Client: Which surface of the target does this minibinder cover?

Consultant: It covers a patch of Bacillus cereus D-ribose pyranase where a helix runs through a loop into a strand. All structures and binding outcomes here are computed, not measured.

Client: The target sequence is MKKHGVLNSEIAAVLASLGHTDTIVIADCGLPIPDGVKRIDLAVEIGKPSFLDVLQVVADDMAIEKVTLAEEVINNNAEVNKEIELKLIEPAFEYVSHEQFKEHTKKAKAIIRTGEATPYANVILHAGVIF

The 69-residue starting binder is MSADEREAERLVEELRERLDSLPPEARELASRVIHRYELYRAGRAEESAENMRRKVEVVKDAAERERNQ

Modelled complex:
């Protein structure tokens, strides 16, 4: 039985396979998921699991060098944006338009869908290294 | 050094000077931001002066919230 880290087997497998600069996405329940991108759907109902709970679990088990967000989150979901900045204090941040954000998700190794129902609660996590 | 880089340096130095006066959780965050700045200045982290200023602001906001708990 695992003693530590991500328990979800699909997430654990993706995190273990990441190379430097690979990306994954943690998404609210409304983000379009492009055809051909792996979907890891955790949503049970509206609000469950929350975006921030899933982010915490993933961030505790992933080397992250850069974070990309939609710039719209700053003014339309300021509380979630502040919590992302706090939880991910070390990586560099990049804010892009929501349209560019959606374009960038096409290259993701996986998109983890949460039950989050607040606007623009999405993040692209860029894999770093530990060395 | 650009004006943005000088301002980031000033803010980080101010953070260093106040480190011991910060409440515990904010102090830990501040230590991580100061270390990040050191990596940035050494050319060992992809970063920007703008991001460094934002990180300092995140720590200051976190400290204020912690003091009001």
């Amino acid at each position: 039985m695992k003693k530590h880290g991500v328990l979800n087997s699909e997430i654990a497998a993706v995190l273990a396979s990441l190379g430097h600069t690979d990306t994954i996405v943690i998404a609210d329940c409304g983000l379009p998921i492009p055809d051909g991108v792996k979907r890891i759907d955790l949503a049970v109902e509206i609000g469950k699991p929350s975006f921030l709970d899933v982010l915490q679990v993933v961030a505790d088990d992933m080397a992250i060098e850069k974070v990309t967000l939609a710039e719209e989150v700053i003014n339309n979901n300021a509380e979630v944006n502040k919590e992302i900045e706090l939880k991910l204090i070390e990586p560099a941040f990049e804010y892009v338009s929501h349209e560019q954000f959606k374009e960038h998700t096409k290259k993701a190794k996986a998109i983890i869908r949460t039950g989050e129902a607040t606007p623009y609660a999405n993040v692209i996590l860029h894999a770093g290294v530990i060395f | 050094m650009s004006a943005d880089e000088r301002e980031a340096e000033r803010l980080v130095e101010e953070l260093r000077e106040r480190l011991d006066s910060l409440p515990p959780e904010a102090r830990e965050l501040a230590s991580r931001v100061i270390h990040r700045y050191e990596l940035y200045r050494a050319g060992r982290a992809e970063e920007s002066a703008e991001n460094m200023r934002r990180k300092v602001e995140v720590v200051k906001d976190a400290a204020e919230r912690e003091r009001n708990q």

How do they meet?

Consultant: Binder Leu29, Val33 and Val58 gather around target Ile89. Binder Arg32 and Arg54 form salt bridges with target Glu90 and Glu85, respectively, while binder Arg36, Asn51 and Lys55 hydrogen-bond to the target's backbone.

Client: The first trial gives the binder p.Ala8Val, p.Glu46Ser and p.Ala62Phe. What happens?

Consultant: The combination is predicted to be neutral, so the starting design remains the running best. In the binder's third helix, Phe62 rests against target Leu86, which alanine only grazes. However, binder Arg36, Glu47 and Asn51 lose packing, perhaps offsetting that contact.

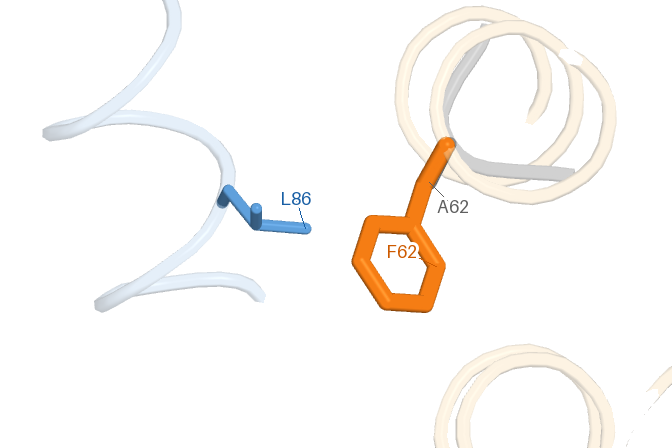
Binder p.Ala62Phe beside target Leu86, with the old side chain gray, the new one orange and target residues blue. Dashes in these pictures mark polar contacts in a single prediction; the text follows the consensus of the predictions, so the two can differ.

Client: What about p.Leu29Trp with p.Asn51Trp?

Consultant: They are predicted to impair binding severely. Both tryptophans touch more of the target, but binder position 51 loses its hydrogen bond to the backbone of target Phe93, and binder Lys55 exchanges some backbone partners. The bulky rings may disturb the polar contacts.

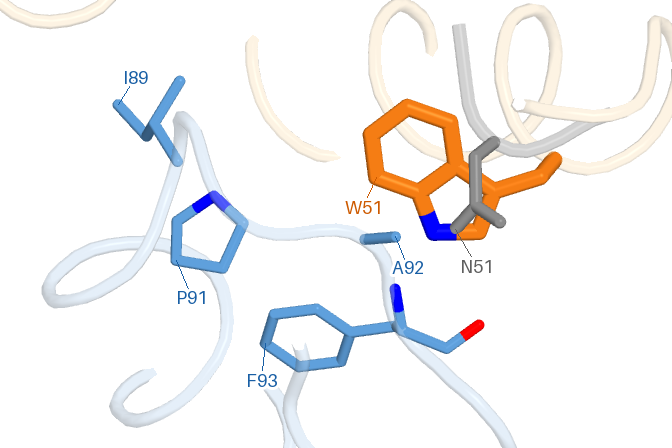
Binder p.Asn51Trp with target Ile89, Pro91, Ala92 and Phe93.

Client: And p.Val33Tyr, p.Asn51Ile and p.Met52Leu?

Consultant: This is expected to be a far weaker binder. Its placement is too uncertain to read new contacts. Tyrosine might crowd target Ile89, and isoleucine lacks asparagine's hydrogen-bonding amide, but neither effect is isolated.

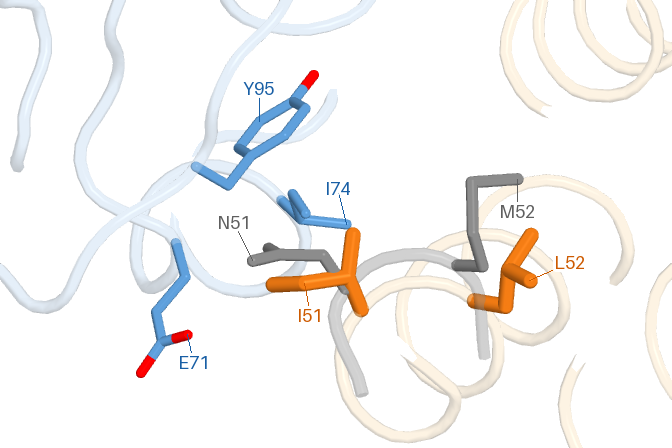
Binder p.Asn51Ile and p.Met52Leu with target Glu71, Ile74 and Tyr95, the old binder overlaid on the new pose.

Client: How do p.Arg36Glu and p.Arg65Trp fare?

Consultant: They are predicted to be deleterious, though with some doubt. Binder Glu36, in the second helix, gives up arginine's backbone hydrogen bond to target Glu90 and brings a like charge near it, suggesting repulsion. Binder Trp65 loses arginine's glancing contact with target Glu83 and Leu86.

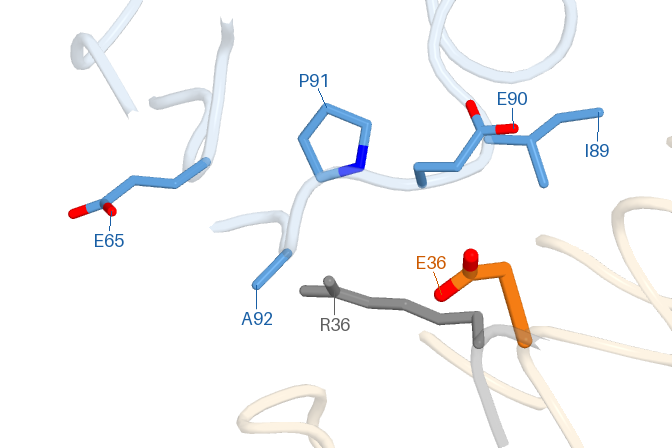
Binder p.Arg36Glu near target Ile89, Glu90 and Pro91.

Client: What of p.Ala8Val with p.Ala62Phe?

Consultant: The pair is predicted to improve binding and enters the running best. Binder Phe62 covers target Leu86, a plausible hydrophobic gain, and binder Arg54 reaches target Tyr95. Binder Val8 makes no lasting contact but could contribute indirectly. The first trial differs only by p.Glu46Ser, which apparently cancels the benefit there.

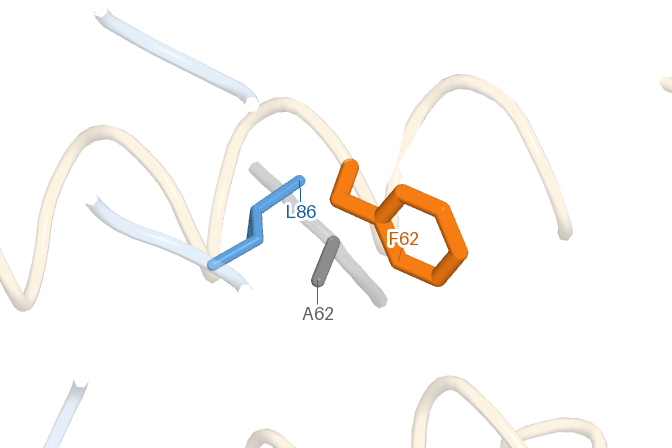
Binder p.Ala62Phe next to target Leu86.

Client: On that background, what do p.Ser31Ala, p.Asp61Glu and p.Glu66Leu do?

Consultant: They are expected to help slightly and are carried forward. None of these positions steadily touches the target before or after, though contacts elsewhere shift, including a salt bridge forming between binder Arg54 and target Glu85. All the new residues suit helices, so they may steady the binder's fold.

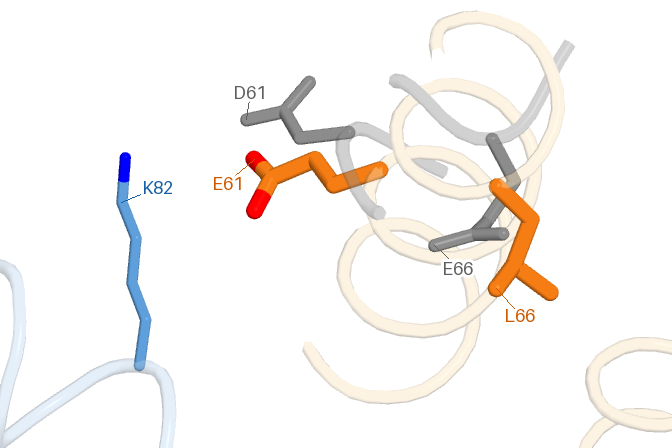
Binder p.Asp61Glu and p.Glu66Leu with target Lys82.

Client: How does p.Glu61Tyr with p.Phe62Val compare?

Consultant: That pair is expected to hurt. Binder Tyr61 gains contact with target Lys82 and a hydrogen bond to target Glu83, yet binder Arg54 loses its salt bridge. Binder Val62 still meets target Leu86, perhaps covering it less fully than the ring does.

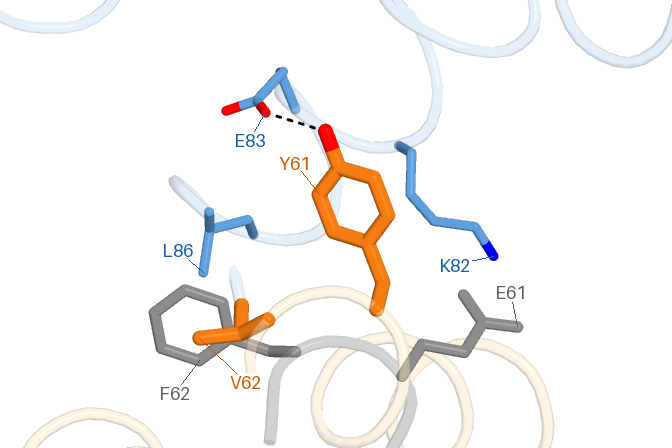
Binder p.Glu61Tyr and p.Phe62Val with target Lys82, Glu83 and Leu86.

Client: And the trial of p.Leu29Met, p.Arg32Lys and p.Phe62His?

Consultant: It is predicted to impair binding. Binder Met29 extends to target Leu86, but binder Lys32, although still positive, loses the salt bridge to target Glu90. Binder His62 offers target Leu86 a more polar ring. Either change could outweigh the added packing.

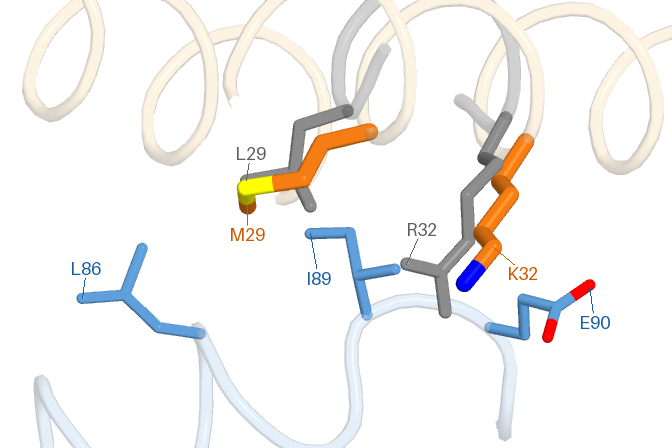
Binder p.Arg32Lys and p.Leu29Met with target Leu86, Ile89 and Glu90.

Client: What comes of p.Glu9Ala and p.Glu46Ser?

Consultant: They are predicted to be neutral, and the running best stands. Binder position 9 stays out of the interface, while position 46, in a binder loop, merely brushes target Ala92 with either side chain.

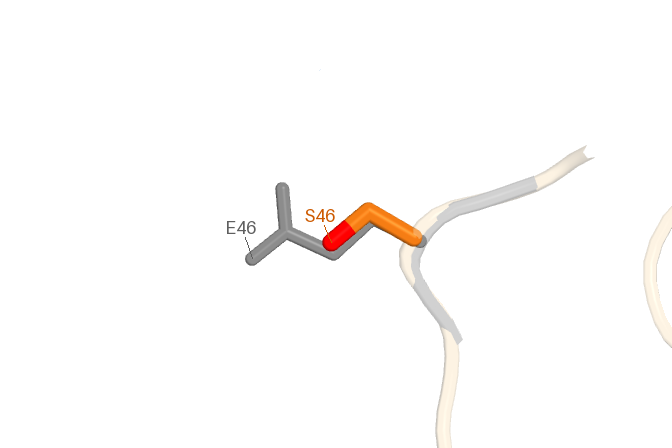
Binder p.Glu46Ser, with no target residue near enough to draw.

Client: What if p.Glu46Ser comes with p.Glu57Ala?

Consultant: Then a weaker binder is expected. Contacts at those positions are unchanged and do not explain it. Elsewhere, binder Arg54 loses its salt bridge to target Glu85, and binder Arg36 and Glu47 lose packing, suggesting an indirect effect.

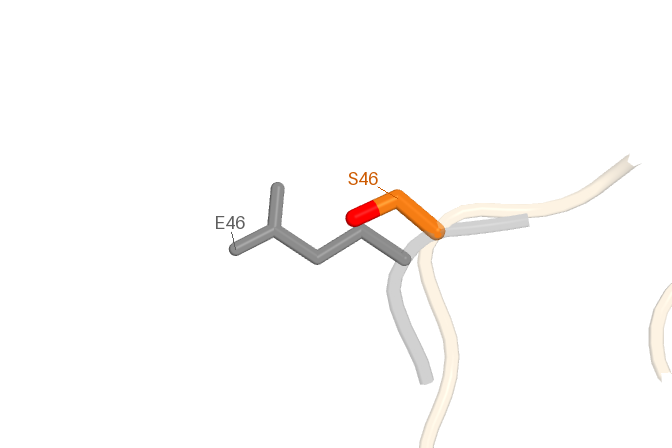
Binder p.Glu46Ser, with the target too distant to appear.

Client: How about p.Glu47Val and p.Glu61Asp?

Consultant: Together they are predicted to be beneficial, giving a new running best. Val47, in the binder's loop, lies against target Ala92 as glutamate does, but a nonpolar side chain may suit that methyl group better. Binder position 61 returns to aspartate, still without steady contact. Neither substitution can take sole credit.

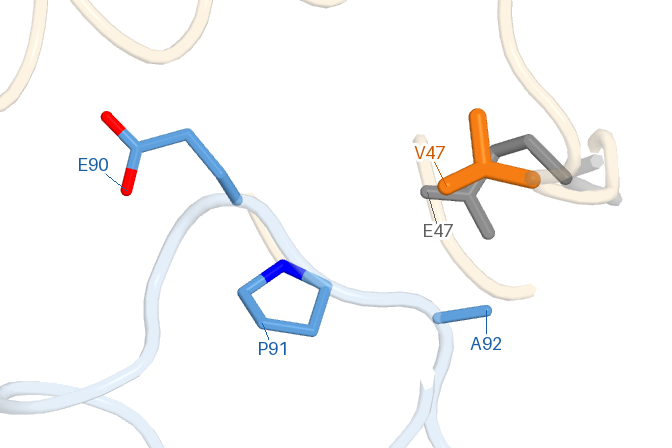
Binder p.Glu47Val with target Glu90, Pro91 and Ala92.

Client: What follows from p.Val33Tyr, p.Asn51Val and p.Val58Tyr?

Consultant: They are expected to hurt greatly. The binder docks differently: its Val51 leaves target Phe93 for the target helix, and its tyrosines hydrogen-bond to target Ile89's backbone and to target Glu90. The space the valines occupy around target Ile89 may be too tight for rings.

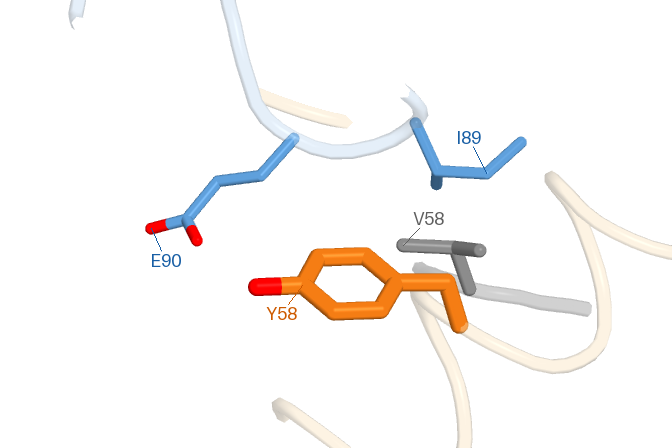
Binder p.Val58Tyr with target Ile89 and Glu90, the old binder overlaid on the new pose.

Client: And p.Lys55Val with p.Arg65Asn?

Consultant: These are predicted to be strongly deleterious, and no reliable docking emerges. In the running best, binder Lys55 hydrogen-bonds to the backbone of target Ile89, Glu90 and Pro91, while binder Arg65 forms a salt bridge with target Glu83. Valine's side chain cannot donate hydrogen bonds and asparagine is uncharged, so both anchors are presumably lost.

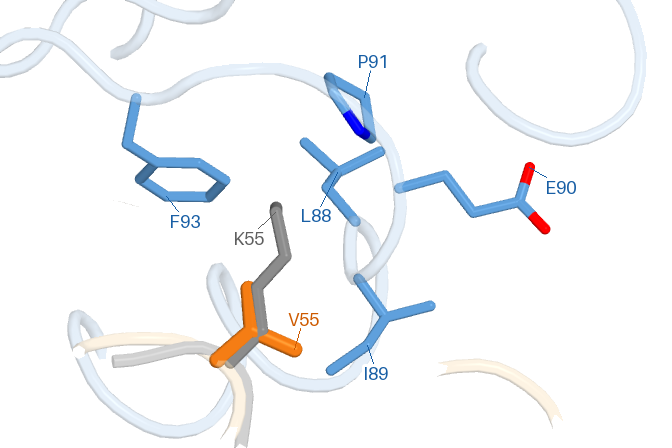
Binder p.Lys55Val with target Leu88, Ile89, Glu90, Pro91 and Phe93.

Client: Where do p.Val47Leu and p.Asn51Tyr lead?

Consultant: The result is expected to be a weaker binder. Binder Leu47 slips off target Ala92, and binder Tyr51 bonds to the backbone of target Glu90 instead of Phe93. Binder Arg32 loses its salt bridge and binder Arg36 its hold on target Glu90. New hydrogen bonds elsewhere apparently do not compensate.

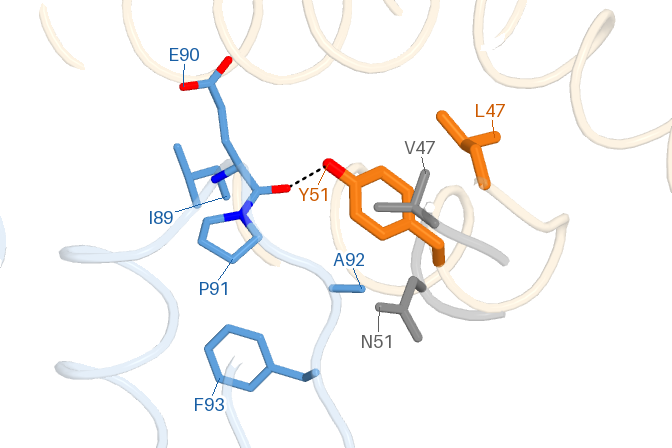
Binder p.Asn51Tyr and p.Val47Leu along target Ile89 through Phe93.

Client: What about p.Val47Glu and p.Phe62Ala?

Consultant: They are predicted to impair binding greatly. Both restore starting residues, and binder Glu47 and Ala62 only skim target Ala92 and Leu86, respectively. This suggests that nonpolar contact at the ends of the patch matters, without separating the two positions.

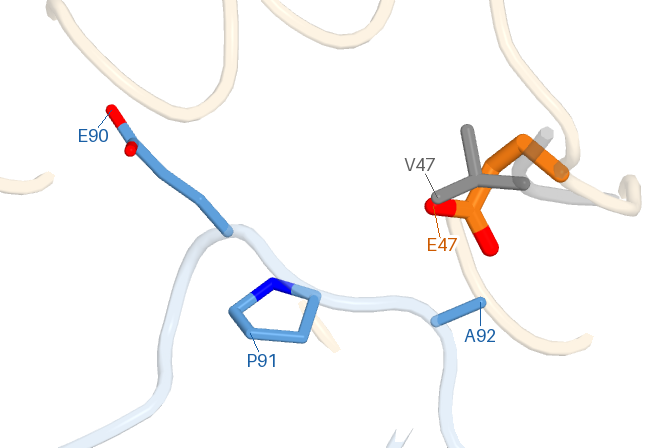
Binder p.Val47Glu with target Glu90, Pro91 and Ala92.

Client: Which design is best overall?

Consultant: The one carrying p.Ala8Val, p.Ser31Ala, p.Glu47Val, p.Ala62Phe and p.Glu66Leu. It is expected to be a far stronger binder than the start, and its interface is confidently modelled. Its sequence is MSADEREVERLVEELRERLDSLPPEARELAARVIHRYELYRAGRAEVSAENMRRKVEVVKDFAERLRNQ

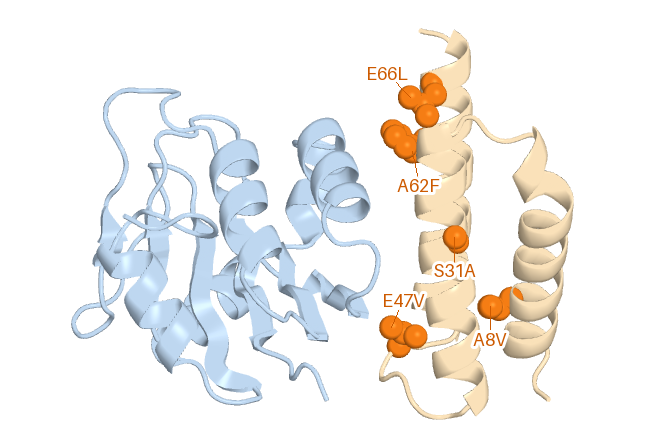
The final complex, with the target pale blue, the binder pale orange and side chains that differ from the start as orange spheres.

Client: So what does this target want from a binder?

Consultant: The predictions favor aliphatic side chains around target Ile89, supplied by binder Leu29, Val33 and Val58. On either side, they favor a large hydrophobic ring at binder position 62 for target Leu86 and a small nonpolar residue at binder position 47 for target Ala92. They also favor keeping binder Lys55 and Arg36 on the target loop's backbone, binder Asn51 on the backbone of target Phe93, and binder Arg32, Arg54 and Arg65 opposite target Glu90, Glu85 and Glu83, respectively.

Because the substitutions come in groups, these preferences are inferences. The predictions argue against bulky aromatics around target Ile89, replacing binder Asn51 or Lys55, and probably a negative charge beside target Glu90. Extra contacts are not expected to help when they displace that polar network.